The target is a BON domain-containing protein from Thalassoglobus.

Target sequence: MEFTNQVTAQKETAAMIAFGRLFDLERKINAKTSGRIKELQVESTGDSIIISGSTTTYYSKQLATQLTLDEFGELILENEIDVS

Starting binder sequence: SEEEYAKIIGELIMIIIKIVIKLVESGSANSREELVREVRERIKDSELAKMIDEEDVLFIITQAVRRVLKALKKLSQ

Folding the sequences together gives this model.
């Protein structure tokens, strides 16, 4: 809490919104896929979005892809979800 | 609104990450499951946590714990 309290409110708000979008996307994907993607994680590298995890159906992977592109359509998607 | 919901999640995540780091540094929790439980207890009465669904709070805590532990493990290498 100490270090985040020293960031200006404007910068902190922008960072929280950006970070919240990543976690909210993870939440949406998890909800829409009914928890079928194990170890789901969404990461950003600035120009790319990386989604990862494991699932048993291509439908779950396809749905995760669609939701990610809907949220971050301007970024390059690196889809690392494994279907086994 | 979806934008406002994401903002609330972002604010809560920053608080959660600080709590997780302090718990790990203090050695207060010995497993991922204990970390999640301890964080949940510490934020259960917060106004931010009350503004989103309990299932979403649990998911966010779980993901934050995973990210912090992964980052700390990477730093130890």
């Amino acid at each position: 809490m100490e270090f985040t309290n020293q960031v200006t409110a404007q910068k902190e708000t922008a960072a929280m919104i950006a970070f919240g979008r990543l976690f909210d996307l993870e939440r949406k994907i998890n909800a829409k896929t009914s928890g079928r993607i194990k170890e789901l994680q969404v990461e950003s590298t600035g120009d790319s979005i990386i989604i990862s995890g494991s699932t048993t159906t291509y439908y779950s992977k396809q749905l995760a892809t669609q939701l990610t592109l809907d949220e971050f359509g301007e970024l390059i998607l690196e889809n690392e979800i494994d279907v086994s | 609104s979806e934008e406002e919901y994401a903002k609330i999640i972002g604010e809560l995540i920053m608080i959660i990450i600080k709590i997780v780091i302090k718990l790990v540094e203090s050695g207060s929790a010995n497993s991922r499951e204990e970390l999640v439980r301890e964080v949940r207890e510490r934020i259960k009465d917060s106004e931010l946590a009350k503004m989103i669904d309990e299932e979403d709070v649990l998911f966010i805590i779980t993901q934050a714990v995973r990210r912090v532990l992964k980052a700390l493990k990477k730093l130890s290498q």

Every structure here is modeled, so please take each effect on binding as a prediction rather than a measurement.

## Design 1

We begin with F59->Y/Q63->Y/R66->N, all in the binder's fourth helix. F59 rests against target E26, R27 and N30. Q63 touches target F23 and hydrogen-bonds to E26 and the L40 backbone, while R66 forms a salt bridge with target E39.

This design is predicted to bind worse, so the starting sequence remains the running best. It has no reliable placement on the target. Tyrosine may be too bulky to reproduce glutamine's hydrogen bonds, but we cannot separate the three mutations.

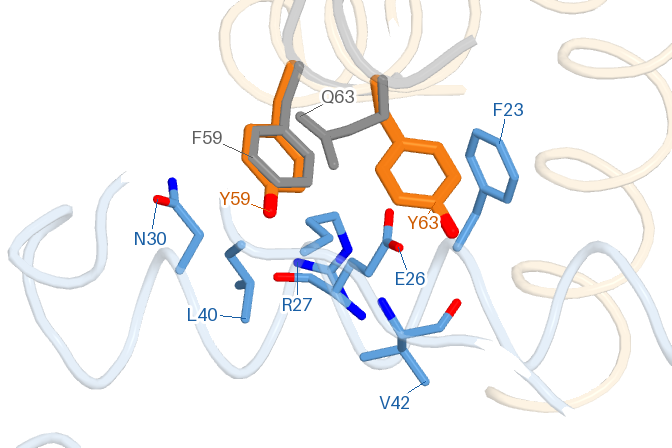
Q63->Y/F59->Y overlaid on the earlier pose, with old side chains gray, new ones orange, and target residues including F23, E26 and R27 blue. Each close-up shows one of several predicted models, with close polar atoms joined by dashes; the text counts only contacts that most of the models share.

## Design 2

Now to the binder's first helix, for G10->L. This glycine only grazes target M16 and G20.

Predicted affinity is lower, and the binding arrangement is uncertain. Glycine lets helices approach closely, so what looks like spare room may be too tight for leucine.

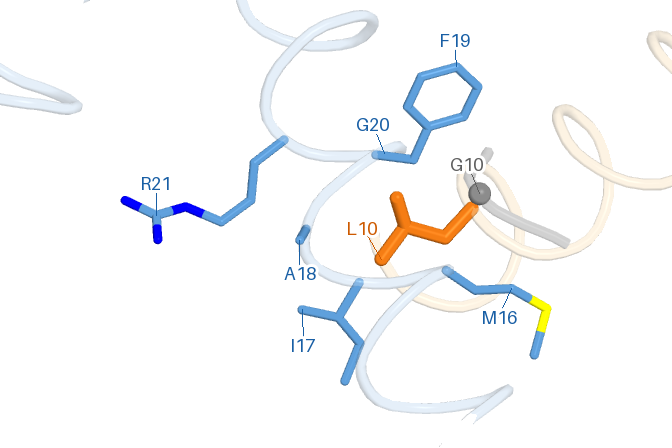
G10->L overlaid on the earlier pose, beside target M16, F19 and G20.

## Design 3

G10->Y puts an aromatic ring at that same spot, facing target M16 and G20.

It also underperforms in silico, with no dependable pose. Two quite different large side chains give the same result, which suggests that size is the problem.

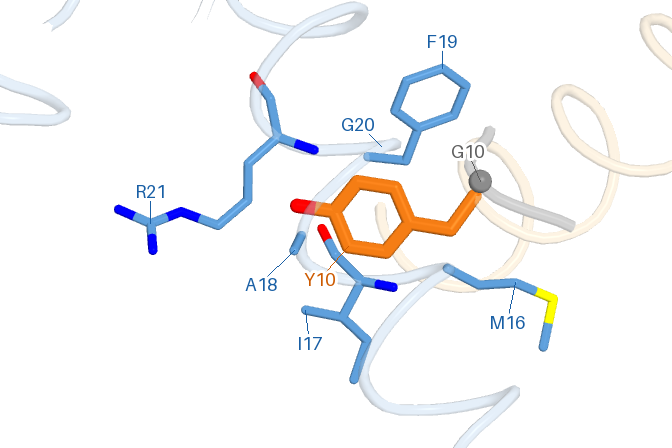
G10->Y superimposed on the earlier pose, with target M16 through R21.

## Design 4

Next comes A6->R/K18->L/F59->Y. In the binder's first helix, A6 lightly brushes target M16 and G20, and K18 has no lasting contact. F59 lies against target E26, R27 and N30.

The combination is computed to be unfavorable, and its contacts are unresolved. It shares F59->Y with design 1, making the added hydroxyl a suspect, although neither design isolates it.

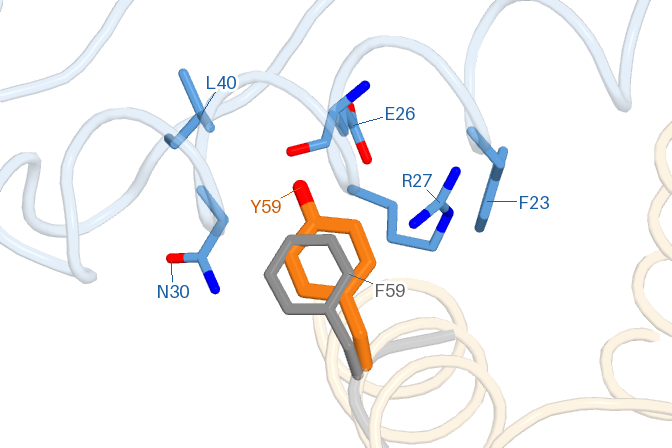
F59->Y set onto the earlier pose, near target E26, R27 and N30.

## Design 5

Consider I60->Y, in the binder's fourth helix. The isoleucine only just reaches target F23.

This design is expected to be a much stronger binder, and it becomes the running best. Y60 lies against target F23 and R27 and hydrogen-bonds to D24 and R27. Tyrosine probably suits this mixed patch because its ring covers nonpolar surface while its hydroxyl reaches polar partners. The binder's first helix gains contacts too: A6, K7 and I9 now meet target I17, T13 and G20, respectively. We carry Y60 forward.

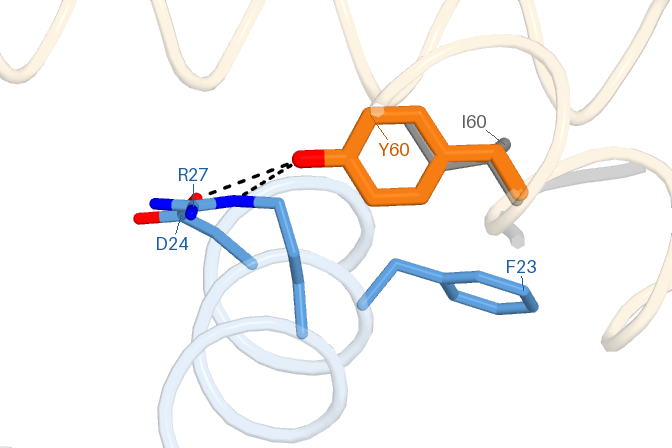
I60->Y with target F23, D24 and R27.

## Design 6

On that background, we try K7->I/I13->T/F59->L. K7 touches target T13, M16 and I17, I13 sits against target F19 and F23, and F59 covers target E26, R27 and N30.

Predicted affinity is far lower than for the running best, and no clear pose emerges. Threonine may be too polar beside two phenylalanines, or leucine a poor substitute for a flat ring. The change at binder position 7 could also contribute.

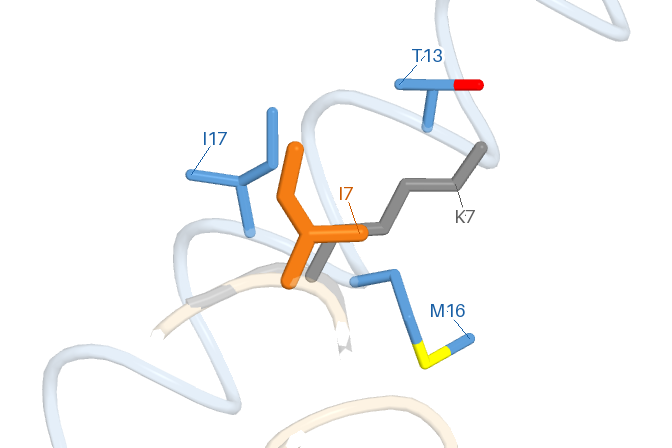
K7->I overlaid on the earlier pose, with target T13, M16 and I17.

## Design 7

F59->D changes only the binder ring that lies across target E26, R27 and N30.

The mutation is computed to be strongly unfavorable. You might have pictured a salt bridge to target R27, but we have no trustworthy pose to support one. Aspartate gives up a broad packing surface and brings negative charge near target E26, either of which could explain the result.

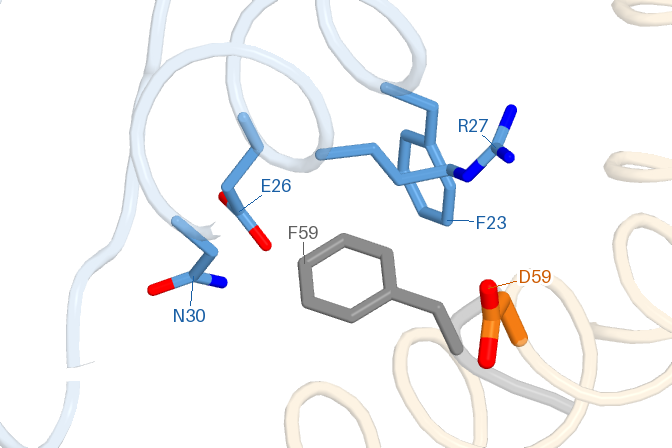
F59->D with target F23, E26, R27 and N30.

## Design 8

Here we have E11->D/I13->E/Y60->F. Binder E11 touches target M16, and I13 meets target F19 and F23. Y60 contacts target F23 and R27, with hydrogen bonds to D24 and R27.

The design is predicted to bind far worse, and its placement is unsettled. Burying a charge at binder position 13 is plausibly costly, but shortening E11 and removing the Y60 hydroxyl come in the same package.

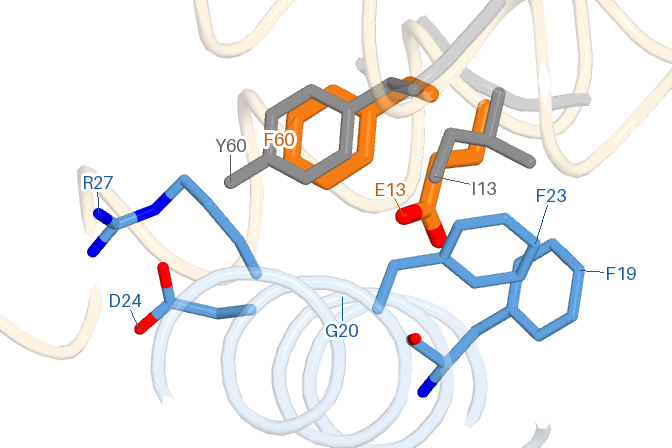
Y60->F/I13->E superimposed on the earlier pose, near target F19, F23, D24 and R27.

## Design 9

Take E3->K/D56->S/F59->L. Near the binder's N-terminus, E3 touches target I17. In its fourth helix, D56 makes a salt bridge with target R27, and F59 leans on target E26, R27 and N30.

This one underperforms by a wide margin in silico, leaving no interface we can trust. F59->L has now appeared in two large setbacks, hinting that the ring matters, though the two charge changes could matter as well.

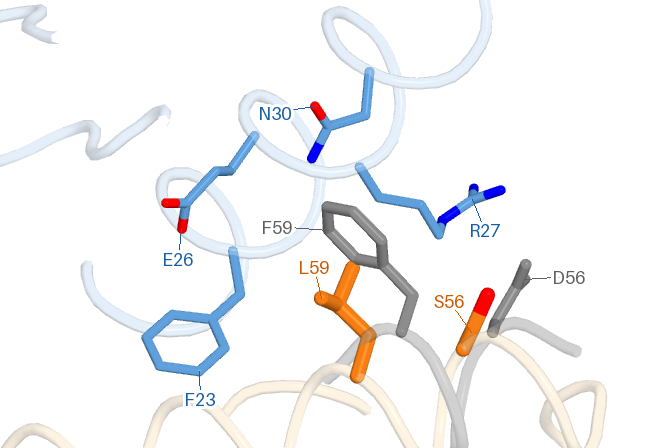
F59->L/D56->S beside target E26, R27 and N30.

## Design 10

With A6->V/M14->G/R32->K, we change two binder helices. In the first, A6 contacts target I17, and M14 contacts target M16 and F19. In the second, R32 skims target E39.

Predicted affinity is about the same, so the running best stays. V6 reaches target I17, G20 and R21, while G14 and K32 make no consistent contact. Binder A64 gains target F23, and binder R66 loses its salt bridge to E39. These gains and losses may simply cancel.

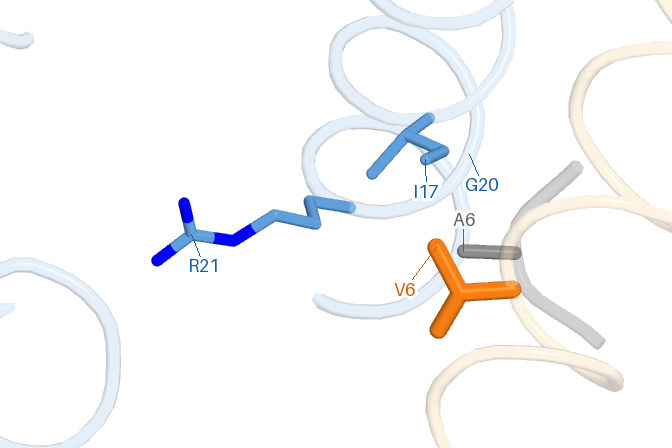
A6->V with target I17, G20 and R21.

## Design 11

What about R32->F alone? This binder arginine has only a glancing contact with target E39.

The mutation is computed to be roughly neutral and is not kept. F32 finds no steady partner, and binder R66 again loses its salt bridge to target E39, suggesting that this bridge contributes little.

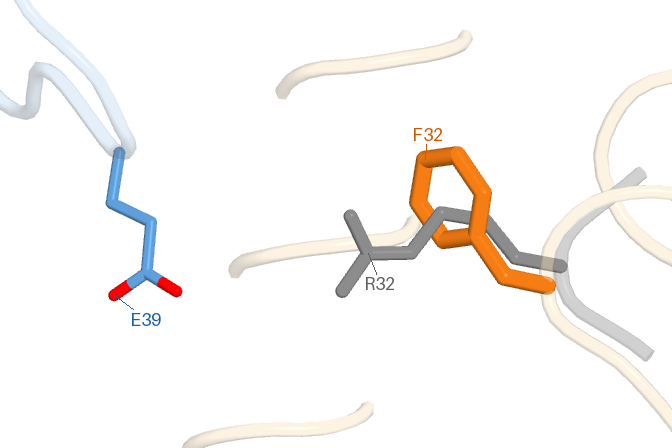
R32->F with target E39.

## Design 12

Now take G10->V/Y60->E/R67->Q. G10 sits lightly against target M16, F19 and G20, and Y60 engages target F23, D24 and R27. R67, in the binder's fourth helix, touches target F23 and Q41, salt-bridges to E26 and hydrogen-bonds to the V42 backbone.

We expect a much weaker binder, and its pose is undetermined. Valine may crowd the close approach between helices, glutamate may repel target D24, and glutamine lacks arginine's charge and reach. Any of these could contribute.

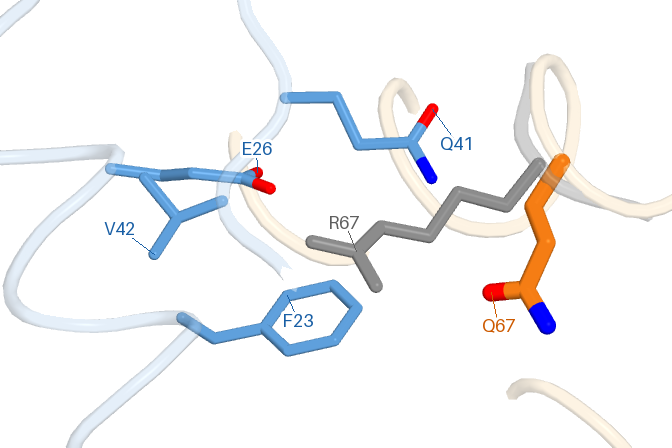
R67->Q overlaid on the earlier pose, with target F23, E26, Q41 and V42.

## Design 13

In K7->S/Q63->I/R67->V, the outgoing lysine touches target T13, M16 and I17. Binder Q63 and R67 both engage target F23 and E26, and they hydrogen-bond to the target backbone at L40 and V42, respectively.

Predicted affinity is much lower, with no convincing arrangement of the two proteins. Isoleucine and valine side chains cannot form those hydrogen bonds, which is a likely explanation, though K7->S may share the blame.

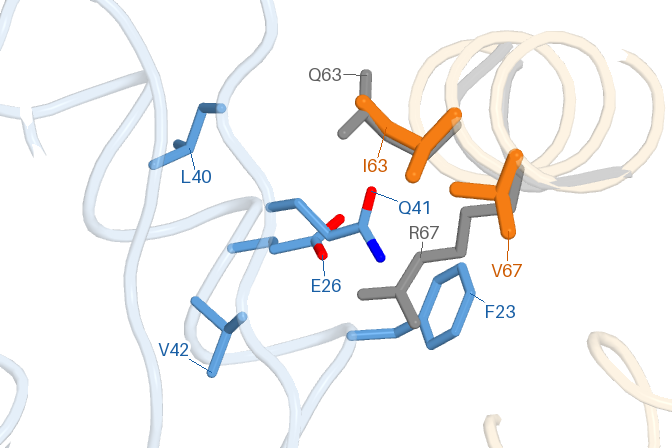
R67->V/Q63->I set onto the earlier pose, near target E26, L40 and V42.

## Design 14

D56->S returns, this time alone. The binder's aspartate rests against target R27 and pairs with its charge.

The design performs about equally in silico, and the running best is unchanged. Serine hardly reaches R27, so this salt bridge seems dispensable. That points to E3->K, F59->L or the combination of mutations as the trouble in design 9.

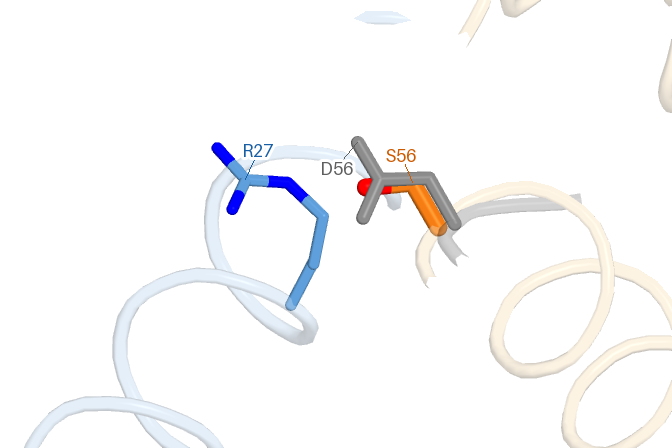
D56->S with target R27.

## Design 15

I13->W/A64->M/R67->G alters three binder residues around target F23. I13 contacts that ring and target F19, while A64 just brushes it. R67 lies against it while also engaging target E26, Q41 and V42.

The set is computed to be highly unfavorable, and we cannot assign new contacts. The two larger side chains may overcrowd the region, while glycine removes arginine's interactions and may loosen the helix.

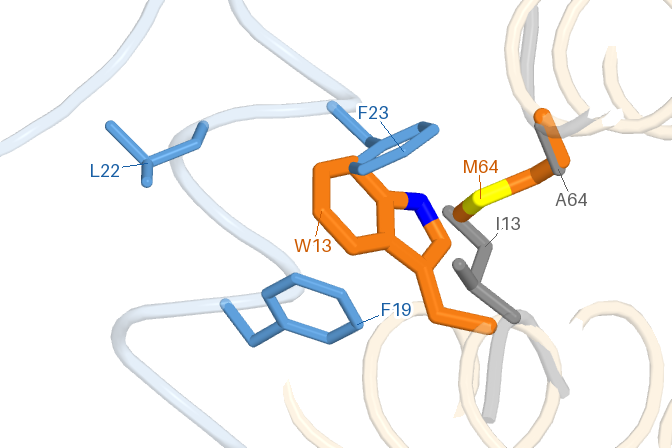
I13->W/A64->M superimposed on the earlier pose, with target F19, L22 and F23.

## Design 16

Let's look at A6->L/I13->A/D56->G. A6 touches target I17, I13 meets target F19 and F23, and D56 forms its salt bridge with target R27.

This design outperforms the running best in silico and replaces it, so all three mutations carry forward. L6 spans target I17, R21 and D24. A13 still contacts both phenylalanines, while G56 scarcely meets R27. Binder R32 and D53 gain salt bridges to target E39 and R27, respectively, and binder A64 settles against F23. Meanwhile, binder I9 loses target D24, and Y60 loses its hydrogen bonds to target D24 and R27.

Leucine's reach may help, and alanine may permit a closer fit, but neither is tested alone. Notice, too, that Y60 keeps its ring contacts, so packing may be its more important contribution.

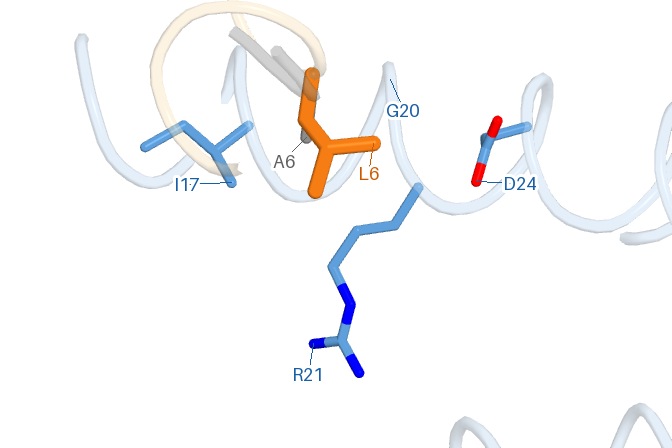
A6->L with target I17, G20, R21 and D24.

## Design 17

From there, we make V20->A/E54->P/R66->L. V20, in the binder's first helix, and E54, in its fourth, have no persistent target contact. R66 forms a salt bridge with target E39.

The design is predicted to bind about as well, and it is not adopted. A20 and P54 stay off the interface, L66 still touches target E39, and binder I9 picks up target F23. Once again, the R66 salt bridge looks optional.

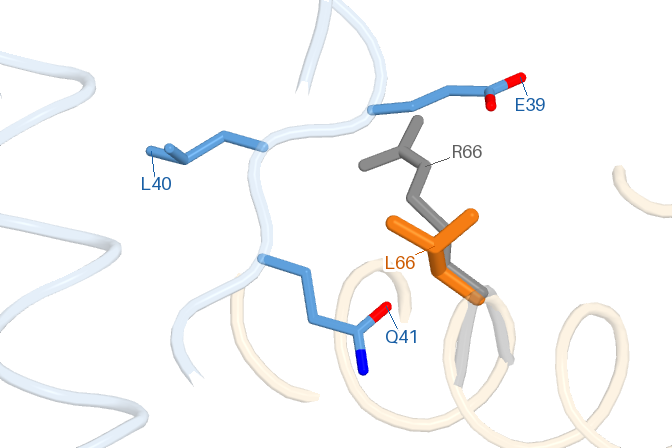
R66->L with target E39, L40 and Q41.

## Design 18

K7->L/M14->V/V20->A lies entirely in the binder's first helix. K7 touches target T13 and I17, M14 touches target F19, and V20 has no steady partner on the target.

Predicted affinity is essentially unchanged, so the running best stands. L7 and V14 keep those contacts, and each adds target M16. Binder I9 gains target F23, while binder E3 loses target I17. These positions appear to accept more than one way of covering the same nonpolar surface.

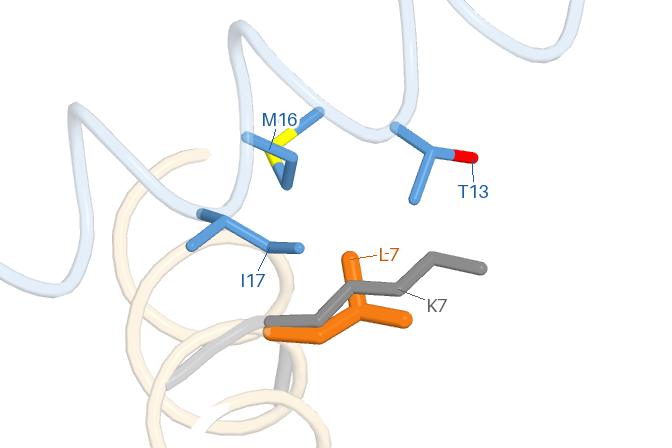
K7->L with target T13, M16 and I17.

## What this target wants

The overall best is design 16, which carries A6->L/I13->A/D56->G/I60->Y and is predicted to bind far better than the start.

Final binder sequence: SEEEYLKIIGELAMIIIKIVIKLVESGSANSREELVREVRERIKDSELAKMIDEEGVLFYITQAVRRVLKALKKLSQ

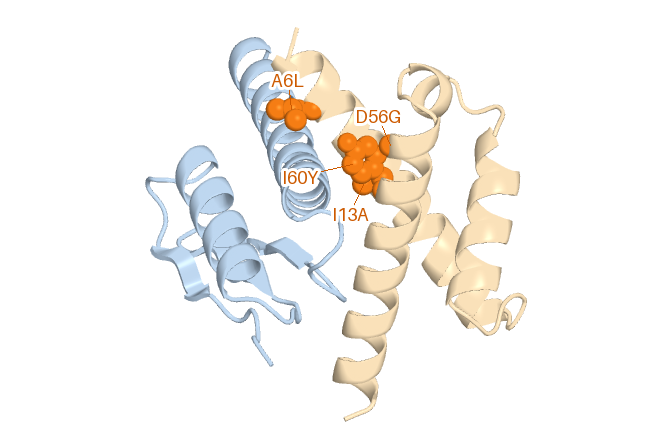
The whole final complex, with the target pale blue, the binder pale orange, and side chains that differ from the start as orange spheres.

So what should you take home? The predictions favor two binder helices gathered around target F19 and F23. The clearest gain comes from tyrosine at binder position 60, against target F23 and R27. Next door, they favor keeping F59: aspartate is strongly unfavorable in silico, and tyrosine and leucine appear only in combinations that underperform.

Along the binder's first helix, the predictions favor glycine at 10, where bulk is best avoided, and a modest nonpolar residue such as alanine or isoleucine at 13. Designs with a polar, charged or very large residue at 13 all fare much worse, while leucine at 6 belongs to the best design, though both observations come from grouped mutations. With the same caution, they favor keeping binder Q63 and R67, whose long polar side chains reach target E26 and the backbone at L40 and V42.

Binder positions 14, 32, 56 and 66 look more forgiving. The predictions place little weight on the salt bridges from D56 and R66, and more on keeping the aromatic rings in place and the helices close.